The starting design is a 66-residue minibinder that rests its first and fourth helices against a helix of its target, a MEKHLA domain-containing protein. Every structure and binding outcome described here is computed; none has been measured.

Target sequence: MTPFPDPSNDFLCDHARLLRMSYRSLTGRDLLDPALDDREAARQLFEAPFAVLSHNADPDPILTYGNRRVLDLFELDWAQLTRMPSRLTAEAPDREERARLLAQVTAHGFIDDYSGVRVSSRGRRFRIERAVVWNLIDREGRHLGQAATFSRWRPLV

Starting binder sequence: MSYKQKVEFFMKFMSKDDAKKLKSFLKSGPKTEKEVEEFLKELGFTDKKAIEILKEVILKYFKEQQ

Computed backbone of the complex, before any changes:
């Protein structure tokens, strides 16, 4: 059971480093100031005004991390988040969109400018815009899951 | 990532039967652009952008294996 990010666990800095390093490696951009040390970067990531979340690489992926913005948007506490199937947080794209997304992530390891509908734990729908989705890859090239980040969303009825 | 790694990633998101078909297709030697495109359509891909992107990955896989 992954604990809630706080000072006692360095805000899950090992996982935050995986998120930041994979993002930089694939996109050439940084989620946060690259001069930050790992613990401070993890703290800032958890408290960031933008959303960051990830899931594992299981056949039915489970969420592994969500910063405070994600907890608020998806109406989850940490215990709920770490048990949440990723498929329950989104409306499924159609077959052709799924094929395009798979092709892009296969070819590049990430998708830029993603848009889609997300669903909170209470059923509230919202559209995220200009999101980045990227693969989480360790030093050995093993696929550990995926992450997404976005700073724009719009409530739907 | 190498093109071999990209193809291995792609295999994780298809059925075991389709992954076996892809493995066999890749092992039987280099293919033309048209042969790759027709193979992707046989796997059930219909979206033109997806086919173009995946076709390029597979063609570059063959180049990398030379």
């Amino acid at each position: 059971m992954t604990p809630f990010p706080d000072p006692s666990n360095d805000f899950l800095c090992d996982h935050a480093r995986l998120l930041r390093m994979s993002y930089r490696s694939l996109t050439g951009r940084d989620l946060l100031d690259p001069a930050l040390d790992d613990r401070e970067a993890a703290r800032q990531l958890f408290e960031a005004p933008f959303a960051v979340l990830s899931h594992n690489a299981d056949p039915d992926p489970i969420l592994t991390y969500g910063n405070r913005r994600v907890l608020d948007l998806f109406e989850l506490d940490w215990a709920q988040l770490t048990r949440m199937p990723s498929r329950l947080t989104a409306e499924a794209p159609d077959r052709e969109e799924r094929a395009r997304l798979l092709a892009q992530v296969t070819a590049h390891g990430f998708i830029d400018d993603y848009s889609g509908v997300r669903v909170s734990s209470r059923g509230r729908r919202f559209r995220i815009e200009r999101a980045v989705v990227w693969n989480l890859i360790d030093r050995e090239g093993r696929h550990l899951g995926q992450a997404a980040t976005f700073s724009r969303w719009r409530p739907l009825v | 990532m190498s093109y071999k790694q990209k193809v291995e990633f792609f295999m994780k998101f298809m059925s075991k039967d389709d992954a076996k078909k892809l493995k066999s297709f890749l092992k039987s030697g280099p293919k033309t652009e048209k042969e790759v495109e027709e193979f992707l359509k046989e796997l059930g891909f219909t979206d033109k952008k997806a086919i173009e992107i995946l076709k390029e990955v597979i063609l570059k896989y063959f180049k990398e294996q030379q």

From the binder's first helix, Phe9 lies against the target's Val105, Thr106, Asn135 and His143, while Phe10 and Phe13 meet target Leu102. From its fourth helix, Ala50, Ile53, Leu54 and Val57 cover a stretch that includes target Ala99, Ala103 and Ala107. Binder Lys6 hydrogen-bonds to the backbone of Ala107, and binder Asp47, in a loop, forms a salt bridge with target Arg100. Throughout, edited positions are the binder's, and residues numbered 95 or higher are the target's.

The F13L+D47S+L54H form of the binder is predicted to grip the target far less tightly than the start. No reliable bound pose emerges. The edits shrink the side chain on Leu102, remove the charge that pairs with Arg100, and put a polar ring against Ala103 and Thr106. Any of these could be responsible.

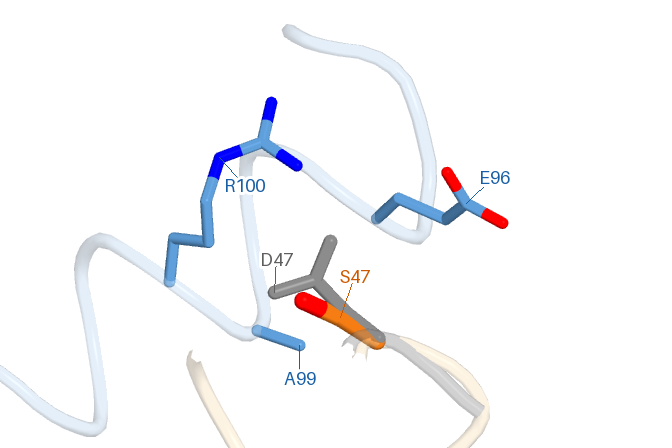
D47S laid onto the earlier pose near Glu96, Ala99 and Arg100, with the old side chain gray, the new one orange and target residues blue. In every panel, a dashed line is a polar contact in that particular model; the description keeps to bonds found in a majority of the models.

Under F10L+F45Y, predicted affinity for the target goes up. Leu10 keeps the contact with Leu102 but gives up Thr106, and Tyr45, in a loop, lies on Ala99 as phenylalanine did. Binder Phe13 now also reaches His143. A smaller neighbor may let it settle differently, though the edits are not tested separately. This becomes the best design so far, and both edits carry forward.

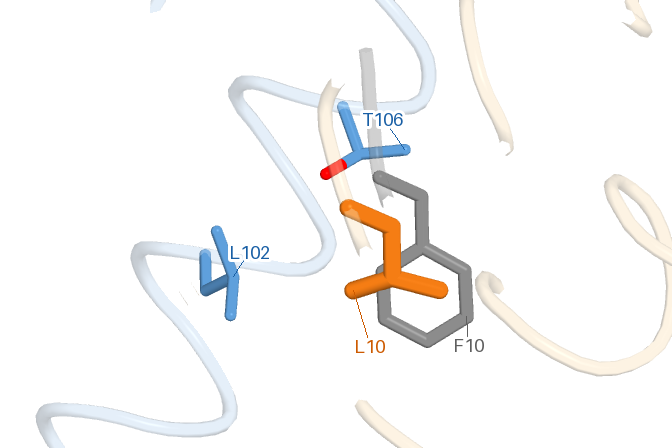
F10L beside target Leu102 and Thr106.

In the K6P+L10I+T46R variant, the modelled interaction is greatly weakened, with no dependable pose. Proline may disturb the first helix where Lys6 bonded to Ala107, isoleucine changes the shape presented to Leu102, and arginine replaces a loop threonine that hydrogen-bonded to Glu96.

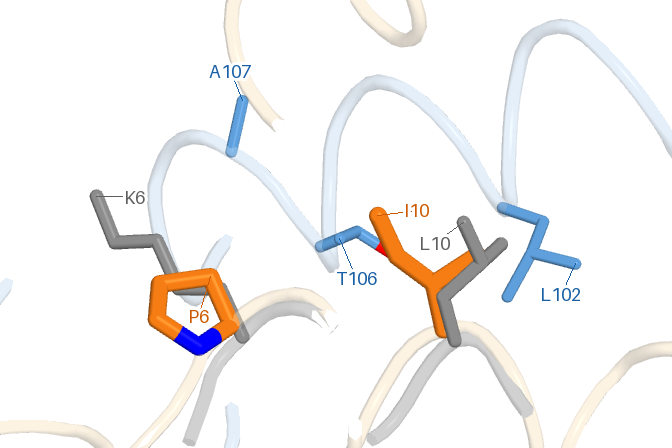
L10I and K6P laid onto the earlier pose near Leu102, Thr106 and Ala107.

The F9W+K49D form is expected to hold the target much more loosely. Trp9 keeps Thr106 but trades Val105, Asn135 and His143 for Gly109 and Ile137, suggesting that the larger ring does not fit the original site. Asp49 loses the glancing contact lysine had with Arg100 and Gln104.

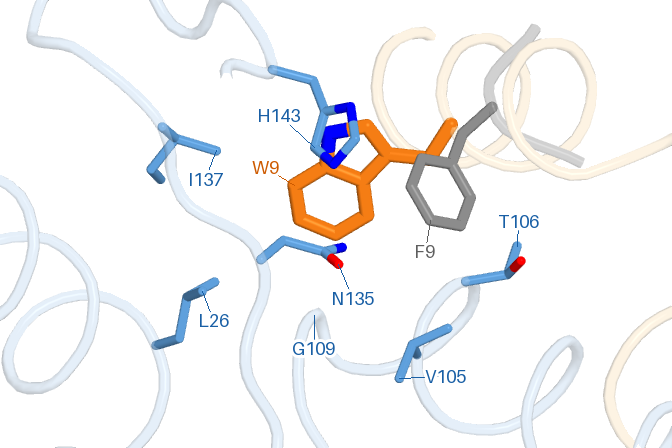
F9W among target residues including Val105, Thr106, Gly109, Ile137 and His143.

Under V57P, computed affinity drops sharply, and the binder cannot be placed with confidence. Val57 sat in the fourth helix against Ala107. Proline lacks the backbone NH needed for helical hydrogen bonding, so the likely problem is a distorted helix.

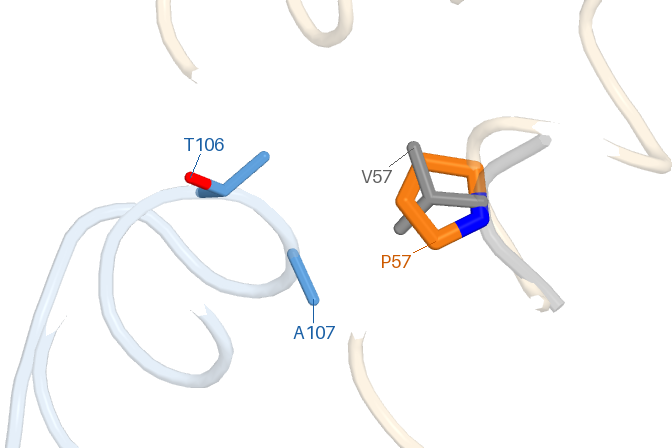
V57P laid onto the earlier pose beside Thr106 and Ala107.

In the F9Q+D47Q variant, the predicted interaction is much weaker and no clear pose is found. One glutamine replaces the ring lying between Val105 and His143; the other cannot form a salt bridge with Arg100.

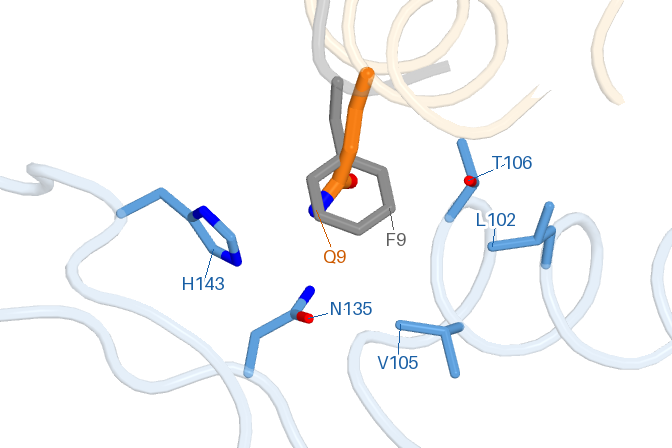
F9Q near Val105, Thr106, Asn135 and His143.

The F9T+D47T form is likewise predicted to grip far less tightly, again without a settled pose. Threonine is too short to span the Phe9 site and has no charge to offer Arg100. Which loss matters more remains open.

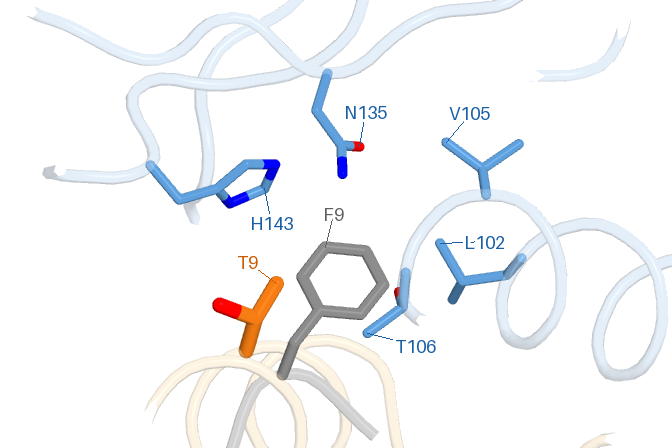
F9T near Val105, Thr106, Asn135 and His143.

Under F39L, modelled affinity rises. Neither side chain at this third-helix position makes lasting contact with the target. Elsewhere, binder Leu54 regains a contact with Thr106 and Phe13 lets go of His143. The contacts do not really explain the gain, which may come from repacking within the binder. F39L joins the best design so far.

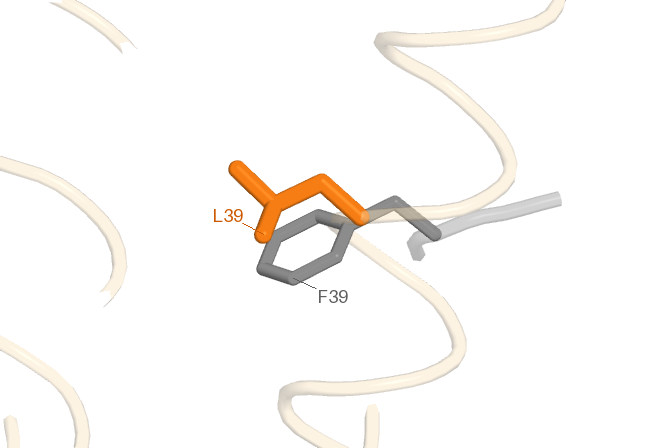
F39L, with no target residue close enough to draw.

In the I53T variant, the computed interaction is weakened. Thr53 still touches Ala103 from the fourth helix, but binder Asp47 and Lys49 lose packing against Glu96 and Arg100, respectively. A smaller, more polar side chain probably covers the alanine's methyl group less well.

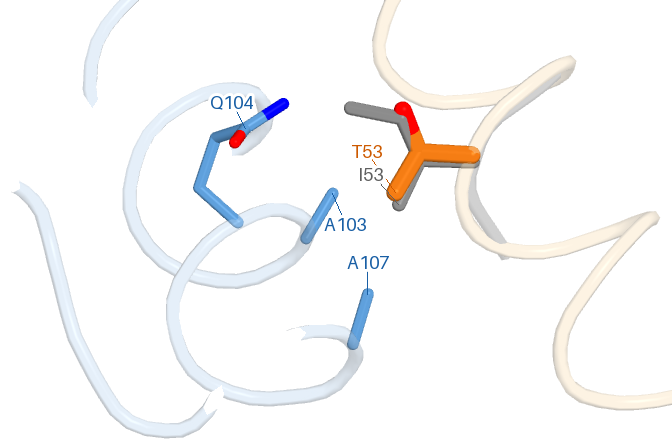
I53T beside Ala103, Gln104 and Ala107.

The F9Y+T46W form is expected to bind far less tightly, and it yields no trustworthy pose. Tyrosine adds a hydroxyl that may find no room in the Phe9 site, while tryptophan replaces a threonine that, in the best design so far, hydrogen-bonds to Arg95. Tyrosine alone therefore cannot be blamed.

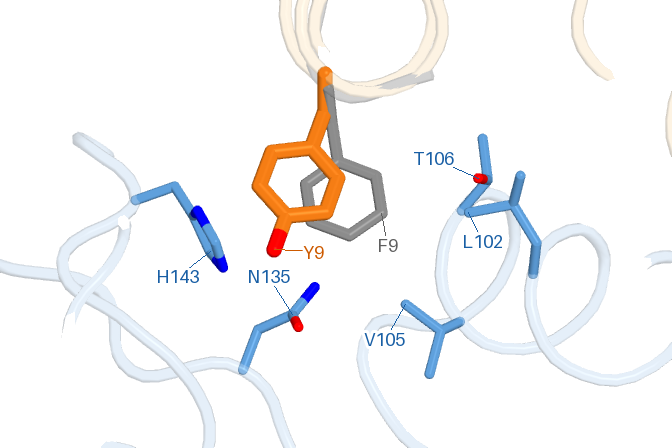
F9Y laid onto the earlier pose near Val105, Thr106, Asn135 and His143.

Under F9N, predicted affinity falls steeply and the pose becomes uncertain. Here position 9 is changed on its own, so the loss can be assigned to it. A short polar amide apparently cannot replace the broad nonpolar face that phenylalanine presents to Val105, Thr106, Asn135 and His143.

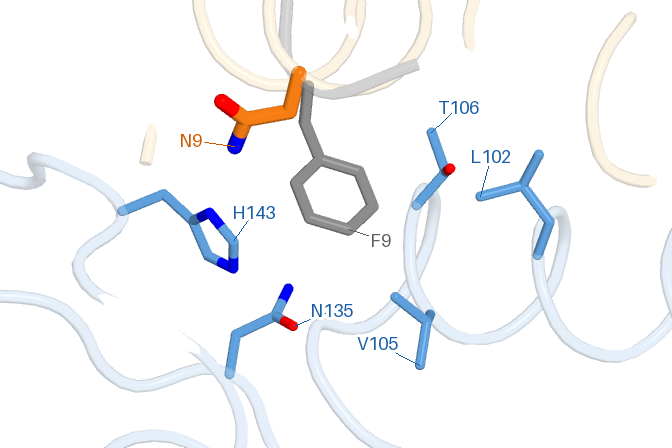
F9N laid onto the earlier pose near Val105, Thr106, Asn135 and His143.

In the M1L+F9W+A50V variant, the modelled interaction is severely weakened, with no convincing pose. Met1, at the binder's tip, only brushed Gly141. More plausible causes are the bulky tryptophan, seen in a poor design before, and valine crowding the place where Ala50 meets Ala99.

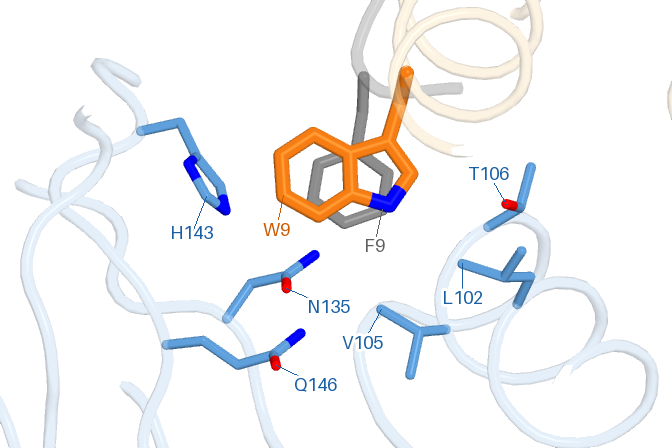
F9W near Leu102, Val105, Thr106, Asn135 and His143.

The F9R form is predicted to grip the target much less tightly and has no reliable pose. Arginine is large, so size alone is evidently not enough at position 9. Its flexible, charged side chain is probably a poor substitute for a flat hydrophobic ring against Val105 and Thr106.

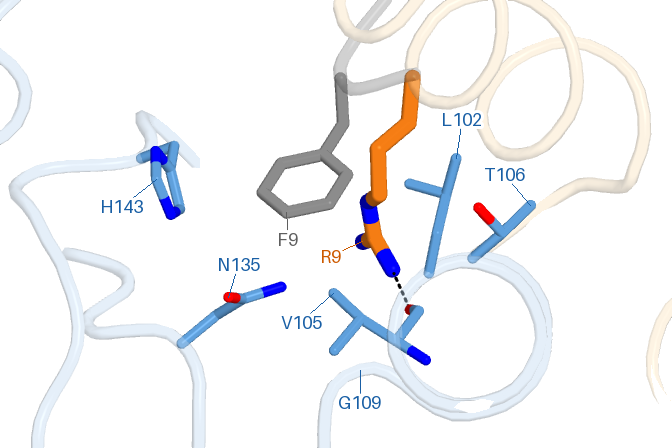
F9R near Val105, Thr106, Gly109, Asn135 and His143.

Under K16E+Y45I+I53L, computed affinity goes up. Leu53 touches Gln104 and Ala107 as well as Ala103, the only one isoleucine reached. Ile45 merely grazes Ala99, and position 16, in the second helix, stays off the target. Leucine's wider coverage is an appealing explanation, but no variant isolates it. All three edits pass into the best design so far.

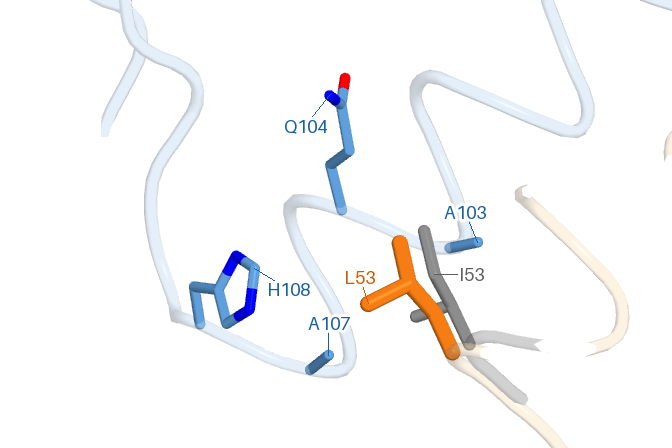
I53L beside Ala103, Gln104, Ala107 and His108.

In the L10E+K49R+A50V variant, the expected interaction is greatly weakened, and no firm pose results. Glutamate puts a charge where leucine met nonpolar Leu102, and valine again adds bulk opposite Ala99. Lys49 had no stable target contact to lose.

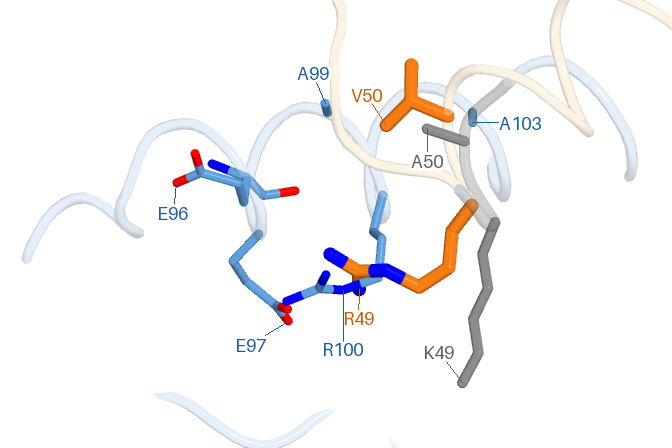
K49R and A50V laid onto the earlier pose near Glu96, Ala99, Arg100 and Ala103.

The K6W+L10Y+A50Y form is predicted to bind much more weakly and cannot be placed confidently. Large rings replace the side chains facing Ala107, Leu102 and Ala99. They may hold the binder's helices away from the target, and tryptophan is unlikely to reproduce the Lys6 hydrogen bond.

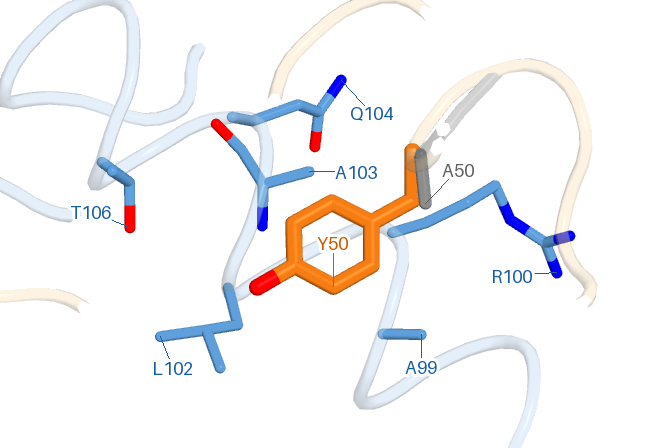
A50Y laid onto the earlier pose near Ala99, Arg100, Leu102 and Ala103.

Under F13L, modelled affinity goes down by a wide margin. In the best design so far, Phe13 again spans Leu102 and His143; leucine reaches only Leu102. Binder Lys12 also loses its hydrogen bond to His143, and Phe9 slips off Thr106. The ring at 13 thus seems to help seat the first helix. Note that the same swap belonged to an improved design at position 10.

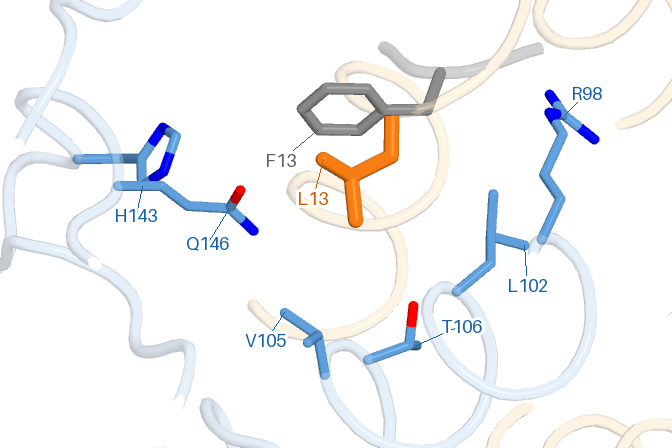
F13L near Leu102, Val105, Thr106 and His143.

In the F13Q+L53F variant, the predicted interaction is far weaker, without a credible pose. Glutamine removes the ring between Leu102 and His143, which could be enough given the F13L result. Phenylalanine may also be too bulky over Ala103, Gln104 and Ala107.

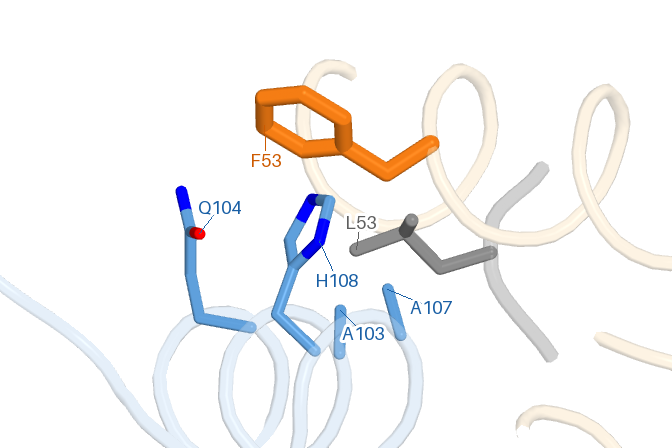
L53F beside Ala103, Gln104, Ala107 and His108.

The best design overall is the start plus F10L+K16E+F39L+F45I+I53L. It is predicted to bind far better than the start, with a confidently modelled interface.

Final binder sequence: MSYKQKVEFLMKFMSEDDAKKLKSFLKSGPKTEKEVEELLKELGITDKKAIELLKEVILKYFKEQQ

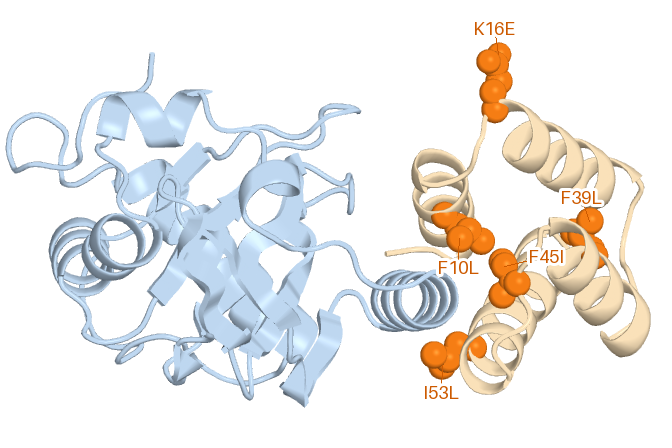
The final complex, with the target pale blue, the binder pale orange and side chains that differ from the start as orange spheres.

For this target, the predictions favor hydrophobic cover of the helix from Ala99 to Ala107, extending toward Asn135 and His143. The firmest preferences are for binder Phe9, against Val105, Thr106, Asn135 and His143, and Phe13, between Leu102 and His143. Leucine suits position 10 on Leu102 and position 53 over Ala103, Gln104 and Ala107, although both arrived with other edits. Ala50, Leu54 and Val57 complete the nonpolar face, and away from it leucine is preferred to phenylalanine at 39.

Around that face, the favored design pairs Asp47 with target Arg100 and hydrogen-bonds Gln5 to the Glu140 backbone, Lys6 to the Ala107 backbone and Lys12 to His143. None of these polar links is tested alone.

The predictions argue against replacing either phenylalanine, against threonine at 53 and against proline in the contacting helices. Less certainly, because the evidence comes from combined edits, they also discourage extra bulk at 50, a charge at 10 and loss of the acid at 47.